# Designing a nanobody against Fdx4

Target, Fdx4 from Desulfobacterales: MSYTIKDECIGCEVCKRLCPVDAIYGEKETVQKIDDALCIDCGACGKICPKGAIYDNFGVQCEIVKRSKWDRPRFNLSQCTACLSCVEICPVQCILIPDIETVEKDRLYPYLDDNKICIGCGFCELKCPVEAITMIS

Starting nanobody, numbered sequentially: QVQLVESGGGLVQAGGSLRLSCAASGYSISELNMGWYRQAPGKERELVAGIRPHPRYTYYADSVKGRFTISRDNAKNTVYLQMNSLKPEDTAVYYCAAVQIFNPSEMYWGQGTQVTVSS

This is the structural model for those sequences.
């Protein structure tokens, strides 16, 4: 069961504009819906909804979180193996690698580029095999 | 496939404590949203407690807040439900449930463990 939208929804479409996989649909000013075949369980829609209309996959009502308080990844490069799993998993592609033409293997480390597009989902932390990423608010 | 095995149920007197365990296999619990549900005789199954790795969150039903604590041990791939100050109305079959974060369309269930609280 994916995230769901319930009758508190006023159809403002803020969640639709944020969804990284375009799983949210419906007409303006109507109750929006989530396509559970497309949803990736990132939770961003629950954090942005001003009416608390979004419920997680256990049916728990999500709480709005001020955008400035959303988690961002911090990278511990002393532990990082440059495997790039975090780059591959990021649904908004906010984690980049340096220019490959100038790189030795030990310089190809990931970094957070434009931190304004990060949605704080934590997937990079979850997929890091060496625990080199910590989500910080 | 995710497989869930509950243990720790039993008979306990009111005011007592039990700790339920849910051992997962097939996936790391660090990639699962997990929870404990219960179903009392004649009632619908209800969510008791839930835990998410990110965003980090724990949920408790109002009926158990302050008495029950959900926790996880990633090294043992196990989720726990510590149940204190048990009441006869906590009598139910308790089920562990999990959802894969990147594939949330399917919910996995354990077979359940009986908790009976005598007065």
């Amino acid at each position: 069961m994916s995230y769901t939208i319930k009758d508190e929804c006023i159809g403002c479409e803020v969640c639709k504009r944020l969804c990284p996989v375009d799983a949210i649909y419906g007409e303006k000013e109507t109750v929006q819906k989530i396509d559970d075949a497309l949803c990736i369980d990132c939770g961003a829609c629950g954090k942005i909804c001003p009416k608390g209309a979004i419920y997680d996959n256990f049916g728990v009502q999500c709480e709005i979180v001020k955008r400035s308080k959303w988690d961002r990844p911090r990278f511990n490069l002393s532990q990082c193996t440059a495997c790039l799993s975090c780059v591959e998993i990021c649904p908004v592609q906010c984690i980049l690698i340096p220019d490959i033409e100038t790189v030795e293997k030990d310089r190809l480390y990931p970094y957070l580029d434009d931190n304004k597009i990060c949605i704080g989902c934590g997937f990079c932390e979850l997929k890091c095999p060496v625990e080199a990423i910590t989500m910080i608010s | 496939q995710v497989q869930l095995v509950e243990s720790g149920g039993g008979l306990v007197q009111a005011g007592g404590s039990l700790r339920l365990s849910c051992a997962a296999s097939g996936y790391s619990i660090s990639e699962l949203n997990m929870g404990w549900y219960r179903q009392a005789p004649g009632k619908e199954r209800e969510l008791v407690a839930g835990i998410r790795p990110h965003p980090r969150y724990t949920y408790y039903a109002d009926s158990v807040k302050g008495r029950f604590t959900i926790s996880r041990d990633n090294a043992k791939n196990t989720v726990y439900l510590q149940m204190n100050s048990l009441k006869p109305e906590d009598t139910a079959v308790y089920y562990c449930a999990a959802v894969q974060i990147f594939n949330p369309s399917e919910m996995y269930w354990g077979q359940g463990t009986q908790v009976t609280v005598s007065s």

All structures and binding effects described here were computed, not measured.

## CDR1 and CDR2 at the target helix

Trial 1 combined the binder mutations E31→Y, G50→M and I51→V. E31 had formed a salt bridge with target K127, G50 had no stable contact, and I51 grazed target F58. The variant scored far above the starting design and became the baseline. Y31 lay against target L126 and K127, M50 reached target F58, and V51 made no lasting contact. Added nonpolar packing probably outweighed the lost salt bridge, although no mutation could be credited individually.

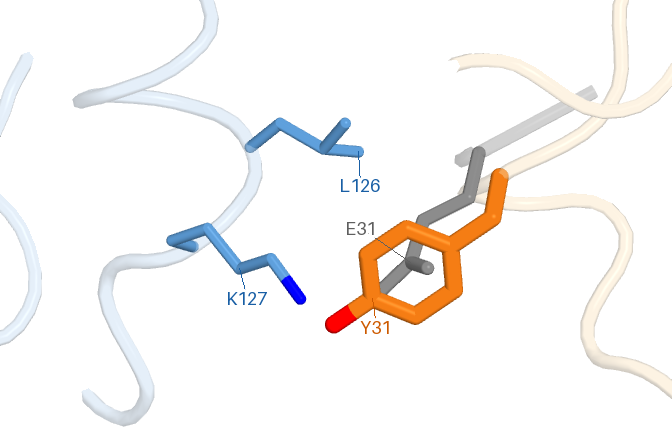
E31→Y beside target L126 and K127, with the old side chain gray, the new one orange and target residues blue. Each close-up shows one of several predicted models, with close polar atoms joined by dashes; the discussion ignores those that don't recur across predictions.

Trial 2 introduced H54→F, Y59→K and A97→T. H54 had rested on target G122, E125 and L126, hydrogen-bonding to E125; Y59 covered target V60, and A97 brushed target F58. The calculation strongly disfavored the set and gave no reliable pose. Phenylalanine cannot replace histidine's hydrogen bond, and lysine is a poor partner for valine, so either may have contributed.

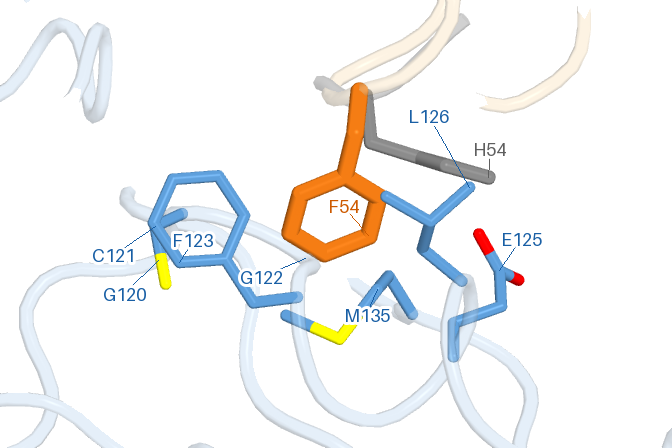
H54→F laid onto the baseline pose near target G122, E125 and L126.

## CDR3 and the target's N-terminus

Trial 3 made Y31→F, F102→I and P104→I. Y31 had contacted target L126 and K127, which F102 also touched, along with target I89 and F123. P104 sat against target S2, C39 and D41, making backbone hydrogen bonds with target M1 and S2. This variant ranked far lower, and its placement was uncertain. The smaller isoleucine may have covered less of the hydrophobic patch than F102 had.

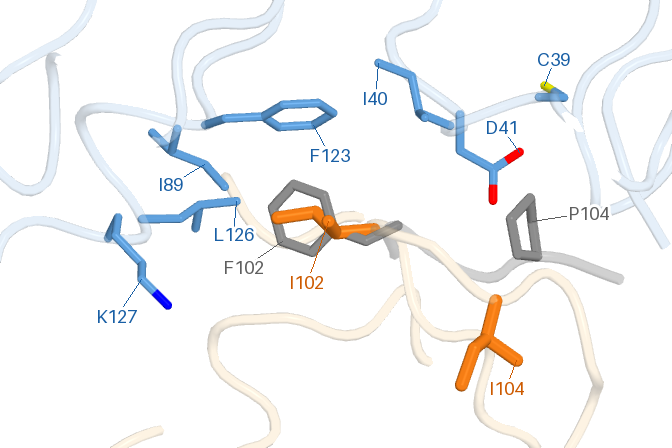
F102→I and P104→I near target C39, D41, I89, F123 and L126.

In trial 4, the mutations were I101→T, P104→Q and S105→V. I101 had leaned on target F123, while P104 and S105 paired their backbones with the target's N-terminus. The combination was computed to be highly unfavorable. T101 only grazed target D41, Q104 had no steady partner, and V105 scarcely reached target M1. Losing both the F123 contact and the backbone pairing was the likely cost.

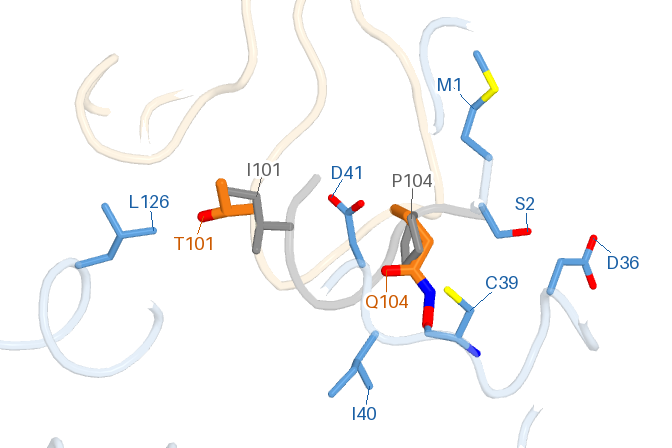
P104→Q and I101→T near target M1, S2, D41 and L126.

## Around target F58 and E125

Trial 5 brought together M50→G, H54→R and P55→G. M50 had covered target F58, H54 hydrogen-bonded to target E125, and P55 lightly touched target C42, G120 and C121. The design scored far below the baseline, with no dependable pose. The two glycines removed side chains and may have loosened CDR2, leaving the arginine's effect unknown.

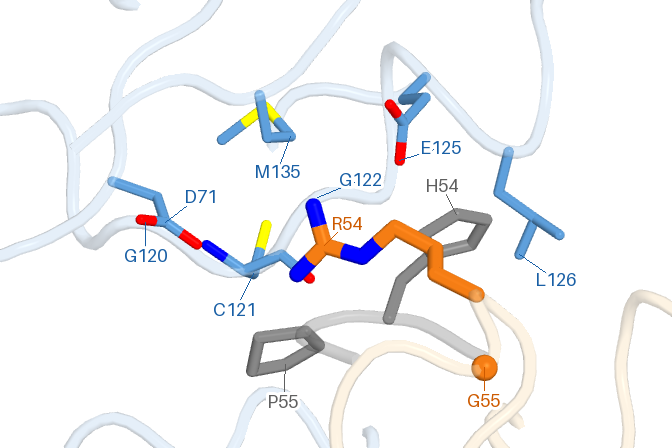
H54→R and P55→G laid onto the baseline pose near target C121, G122 and E125.

Trial 6 changed only M107→Y, at a residue touching target M1 and F58. It was strongly disfavored by the calculation, and the complex could not be modelled with confidence. A flexible methionine may fit this site better than a rigid ring.

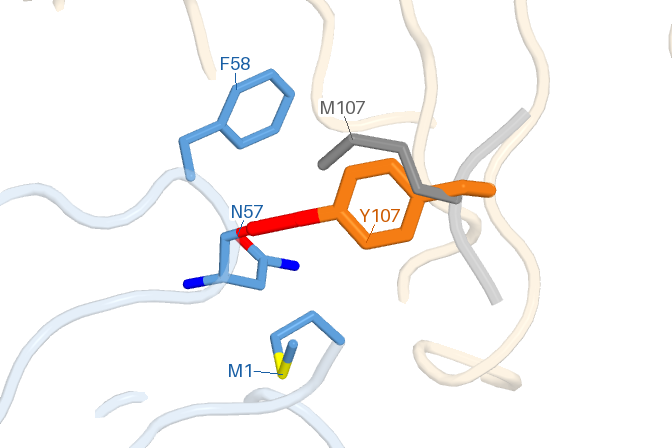
M107→Y near target M1, N57 and F58.

Trial 7 combined N33→G, G35→D and F102→V. N33 had hydrogen-bonded to target D41 and touched target F58, which G35 skimmed; F102 lay on the patch around target F123. The variant ranked much lower and lacked a trustworthy pose. Two contacting side chains had shrunk and a charge had appeared near an aromatic ring, any of which could have been responsible.

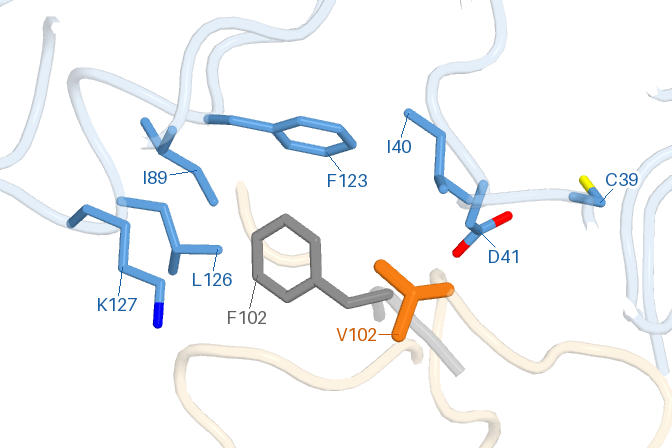
F102→V laid onto the baseline pose near target I89, F123, L126 and K127.

Trial 8 tested Y31→D, M50→F and P104→S, replacing residues that met target L126 and K127, target F58, and the target's N-terminus, respectively. The result fell far below the baseline, with no convincing arrangement of the chains. Aspartate is ill suited to packing on leucine, but its effect could not be separated from the others.

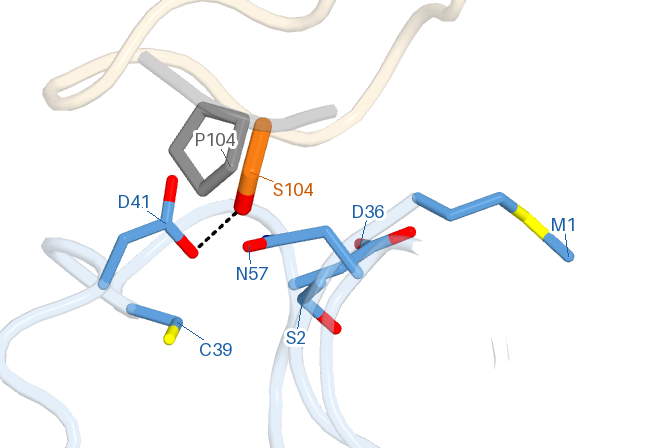
P104→S near target M1, S2, C39 and D41.

Trial 9 introduced S30→K, H54→R and I101→V. S30 had only brushed target L126, H54 hydrogen-bonded to target E125, and I101 contacted target F123. The calculation favored this variant, making it the baseline. K30 lay along target L126 and hydrogen-bonded to its backbone. R54 kept histidine's packing partners and formed a salt bridge with target E125, while V101 retained target F123. The longer basic side chains plausibly helped by combining packing with polar contacts. Evidently R54 could be accommodated, which shifted suspicion for trial 5 toward the glycines.

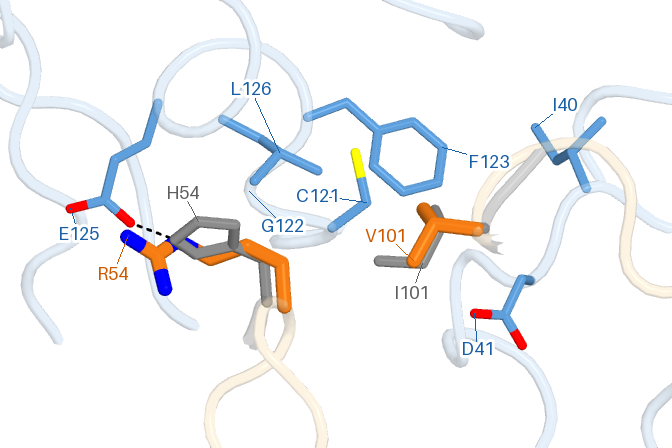
H54→R and I101→V near target G122, F123, E125 and L126.

Trial 10 made M50→G alone, removing a side chain that rested on target F58. This was computed to be very unfavorable. G50 hardly reached the ring, and binder R52 gained contact with it while losing target Y3. The methionine's nonpolar cover therefore seemed important, and it probably contributed to the gain in trial 1.

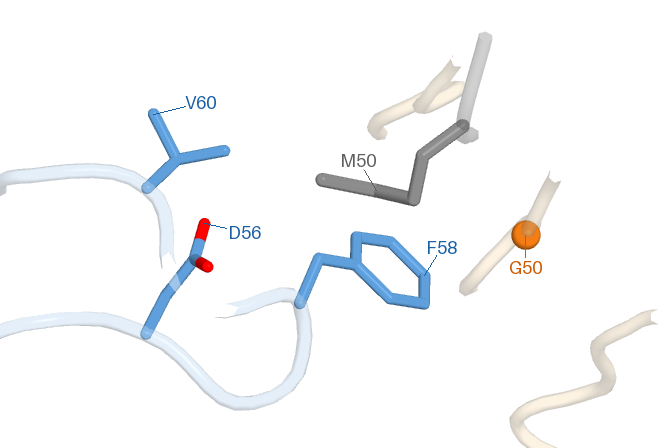
M50→G near target D56, F58 and V60.

Trial 11 combined M34→L, Y59→I and M107→W. M34 had grazed target F58, Y59 lay on target V60, and M107 touched target M1 and F58. The variant ranked lower. L34 made no stable contact, I59 met both target F58 and V60, and W107 kept F58 but lost M1. Binder framework residues Y37 and L47 also lost target F58, suggesting that the packing around this ring had been disturbed.

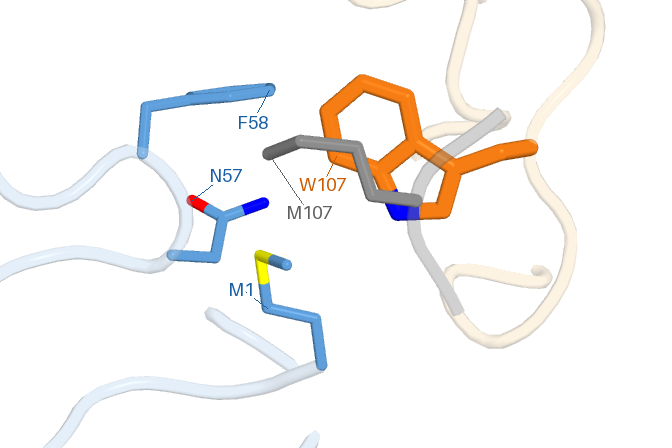
M107→W near target M1, N57 and F58.

## The CDR3 tip and the hydrophobic patch

Trial 12 made the single mutation F102→S, where the ring had spanned target I89, F123, L126 and K127. It scored below the baseline. S102 kept only F123 from that group and gained a backbone hydrogen bond with target I40, which apparently did not repay the lost packing.

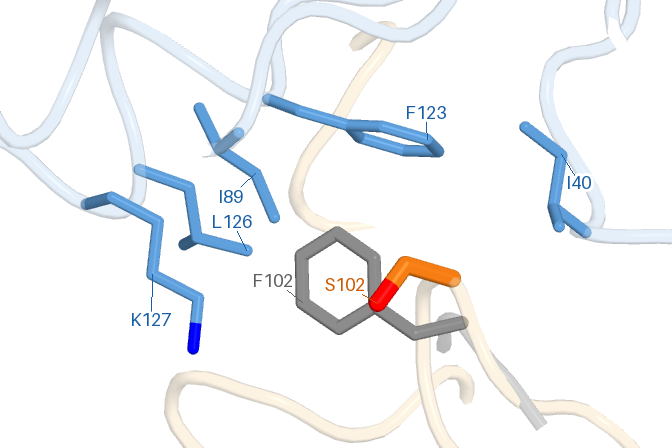
F102→S near target I40, I89, F123, L126 and K127.

Trial 13 tried K30→H, Y31→F and P104→G. K30 and Y31 had both contacted target L126, with K30 also bonding to its backbone; P104 met target M1, S2, C39, I40 and D41. The variant ranked about level with the baseline and was not carried forward. H30 and F31 preserved the L126 contacts. G104 lost proline's packing, but its backbone hydrogen-bonded to target M1 and D41. Neither the tyrosine hydroxyl nor the proline ring appeared essential in this combination.

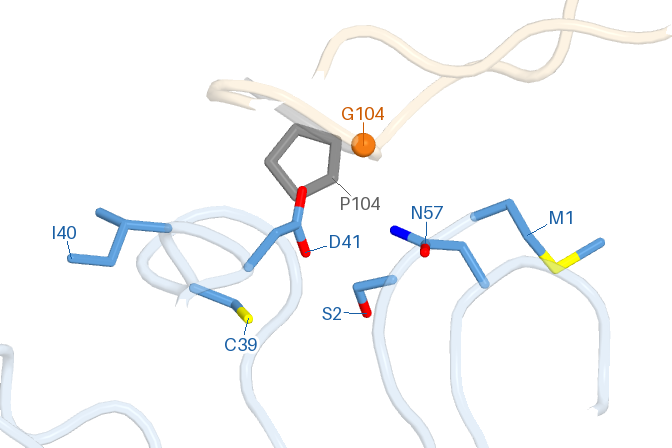
P104→G near target M1, S2, C39, I40 and D41.

Trial 14 placed F102→K on the patch formed by target I89, F123, L126 and K127. The calculation strongly disfavored it. K102 touched target I40, I89 and F123 and made a backbone hydrogen bond with I40, but lost L126 and K127. A positive charge among nonpolar residues and near target K127 might explain why lysine cost more than serine.

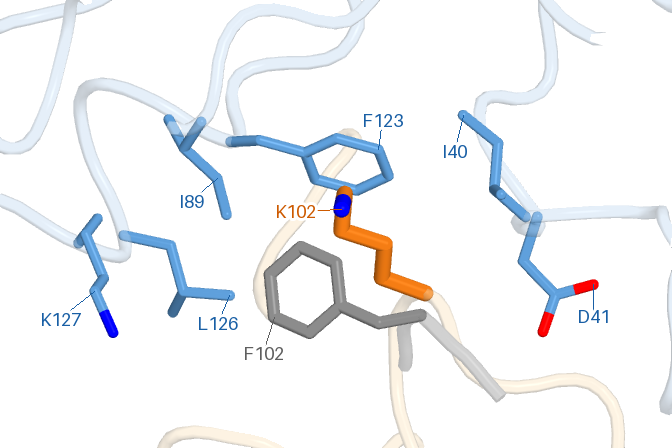
F102→K near target I40, I89, F123, L126 and K127.

## The CDR2 loop

Trial 15 combined Y31→W, R52→Y and P55→M. Y31 had rested on target L126, and P55 skimmed target C42, G120 and C121. R52 hydrogen-bonded to target Y3 and N57 and formed salt bridges with target D41 and D56. The variant scored far lower, and no pose was well supported. Tyrosine could not reproduce that charged network, a plausible cause, though the other mutations may have contributed.

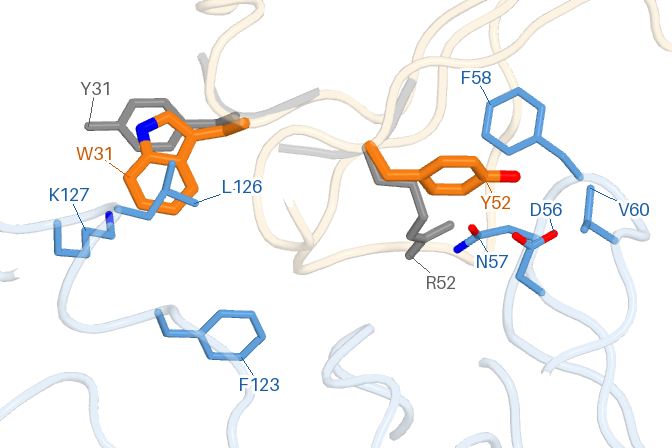
R52→Y and Y31→W laid onto the baseline pose near target D56, N57, F58 and L126.

Trial 16 made P53→A, at a residue in only slight contact with target L126. It ranked far higher and became the baseline. A53 had no stable target contact, but binder R54 gained packing on target F123 and a hydrogen bond to the backbone of target G122, while binder P55 settled against target C42. Meanwhile, binder N33 and R52 lost their polar contacts with target D41, and K30 lost its hydrogen bond. Removing proline's constraint may have let CDR2 seat better, although the contacts alone did not explain so large a gain.

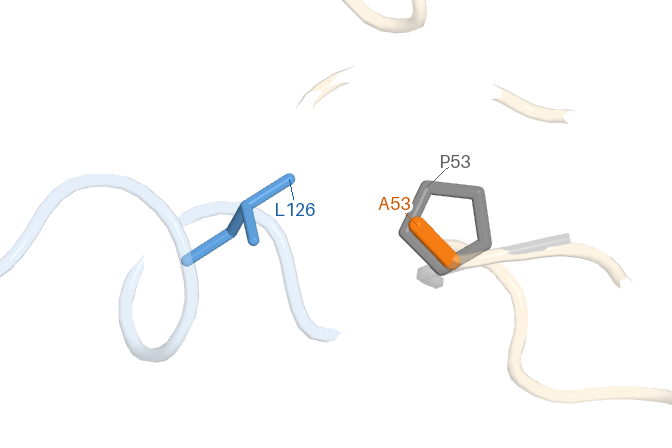
P53→A near target L126.

## What Fdx4 wants from a binder

The best design came from trial 16 and scored far above the start, with a confidently predicted interface. It carried S30→K, E31→Y, G50→M, I51→V, P53→A, H54→R and I101→V.

Final sequence: QVQLVESGGGLVQAGGSLRLSCAASGYSIKYLNMGWYRQAPGKERELVAMVRARPRYTYYADSVKGRFTISRDNAKNTVYLQMNSLKPEDTAVYYCAAVQVFNPSEMYWGQGTQVTVSS

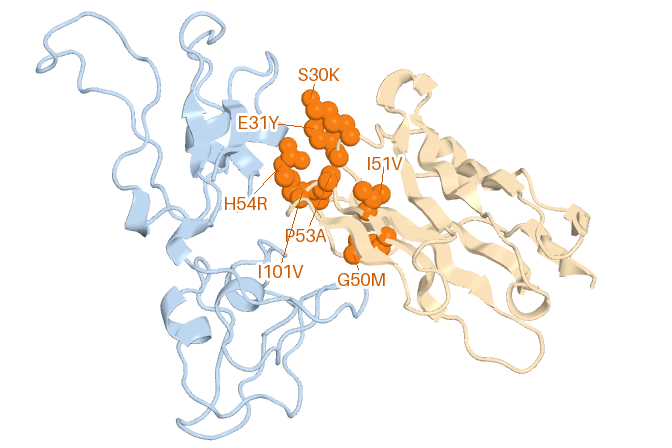
The final complex, with the target pale blue, the binder pale orange and side chains that differ from the start as orange spheres.

The predictions favor nonpolar cover at two sites. Target F58 and V60 were served by binder M50, supported by Y37, L47, Y59, V99 and M107. The patch around target I89, F123 and L126 suited binder F102, flanked by a small hydrophobic residue at 101 and tyrosine or phenylalanine at 31. Single mutations supported M50, F102 and M107 most directly.

Around these sites, the models favor positive charge facing target acids: binder R52 at target D56, and binder R54 and R56 at target E125. They also favor alanine over proline at binder position 53, and a CDR3 whose backbone at 104 and 105 pairs with target M1.

The calculations argue against glycine at binder position 50, serine or lysine at 102, and tyrosine at 107. Replacing binder R52 or P55 also looked risky, although those changes were tested only in combinations.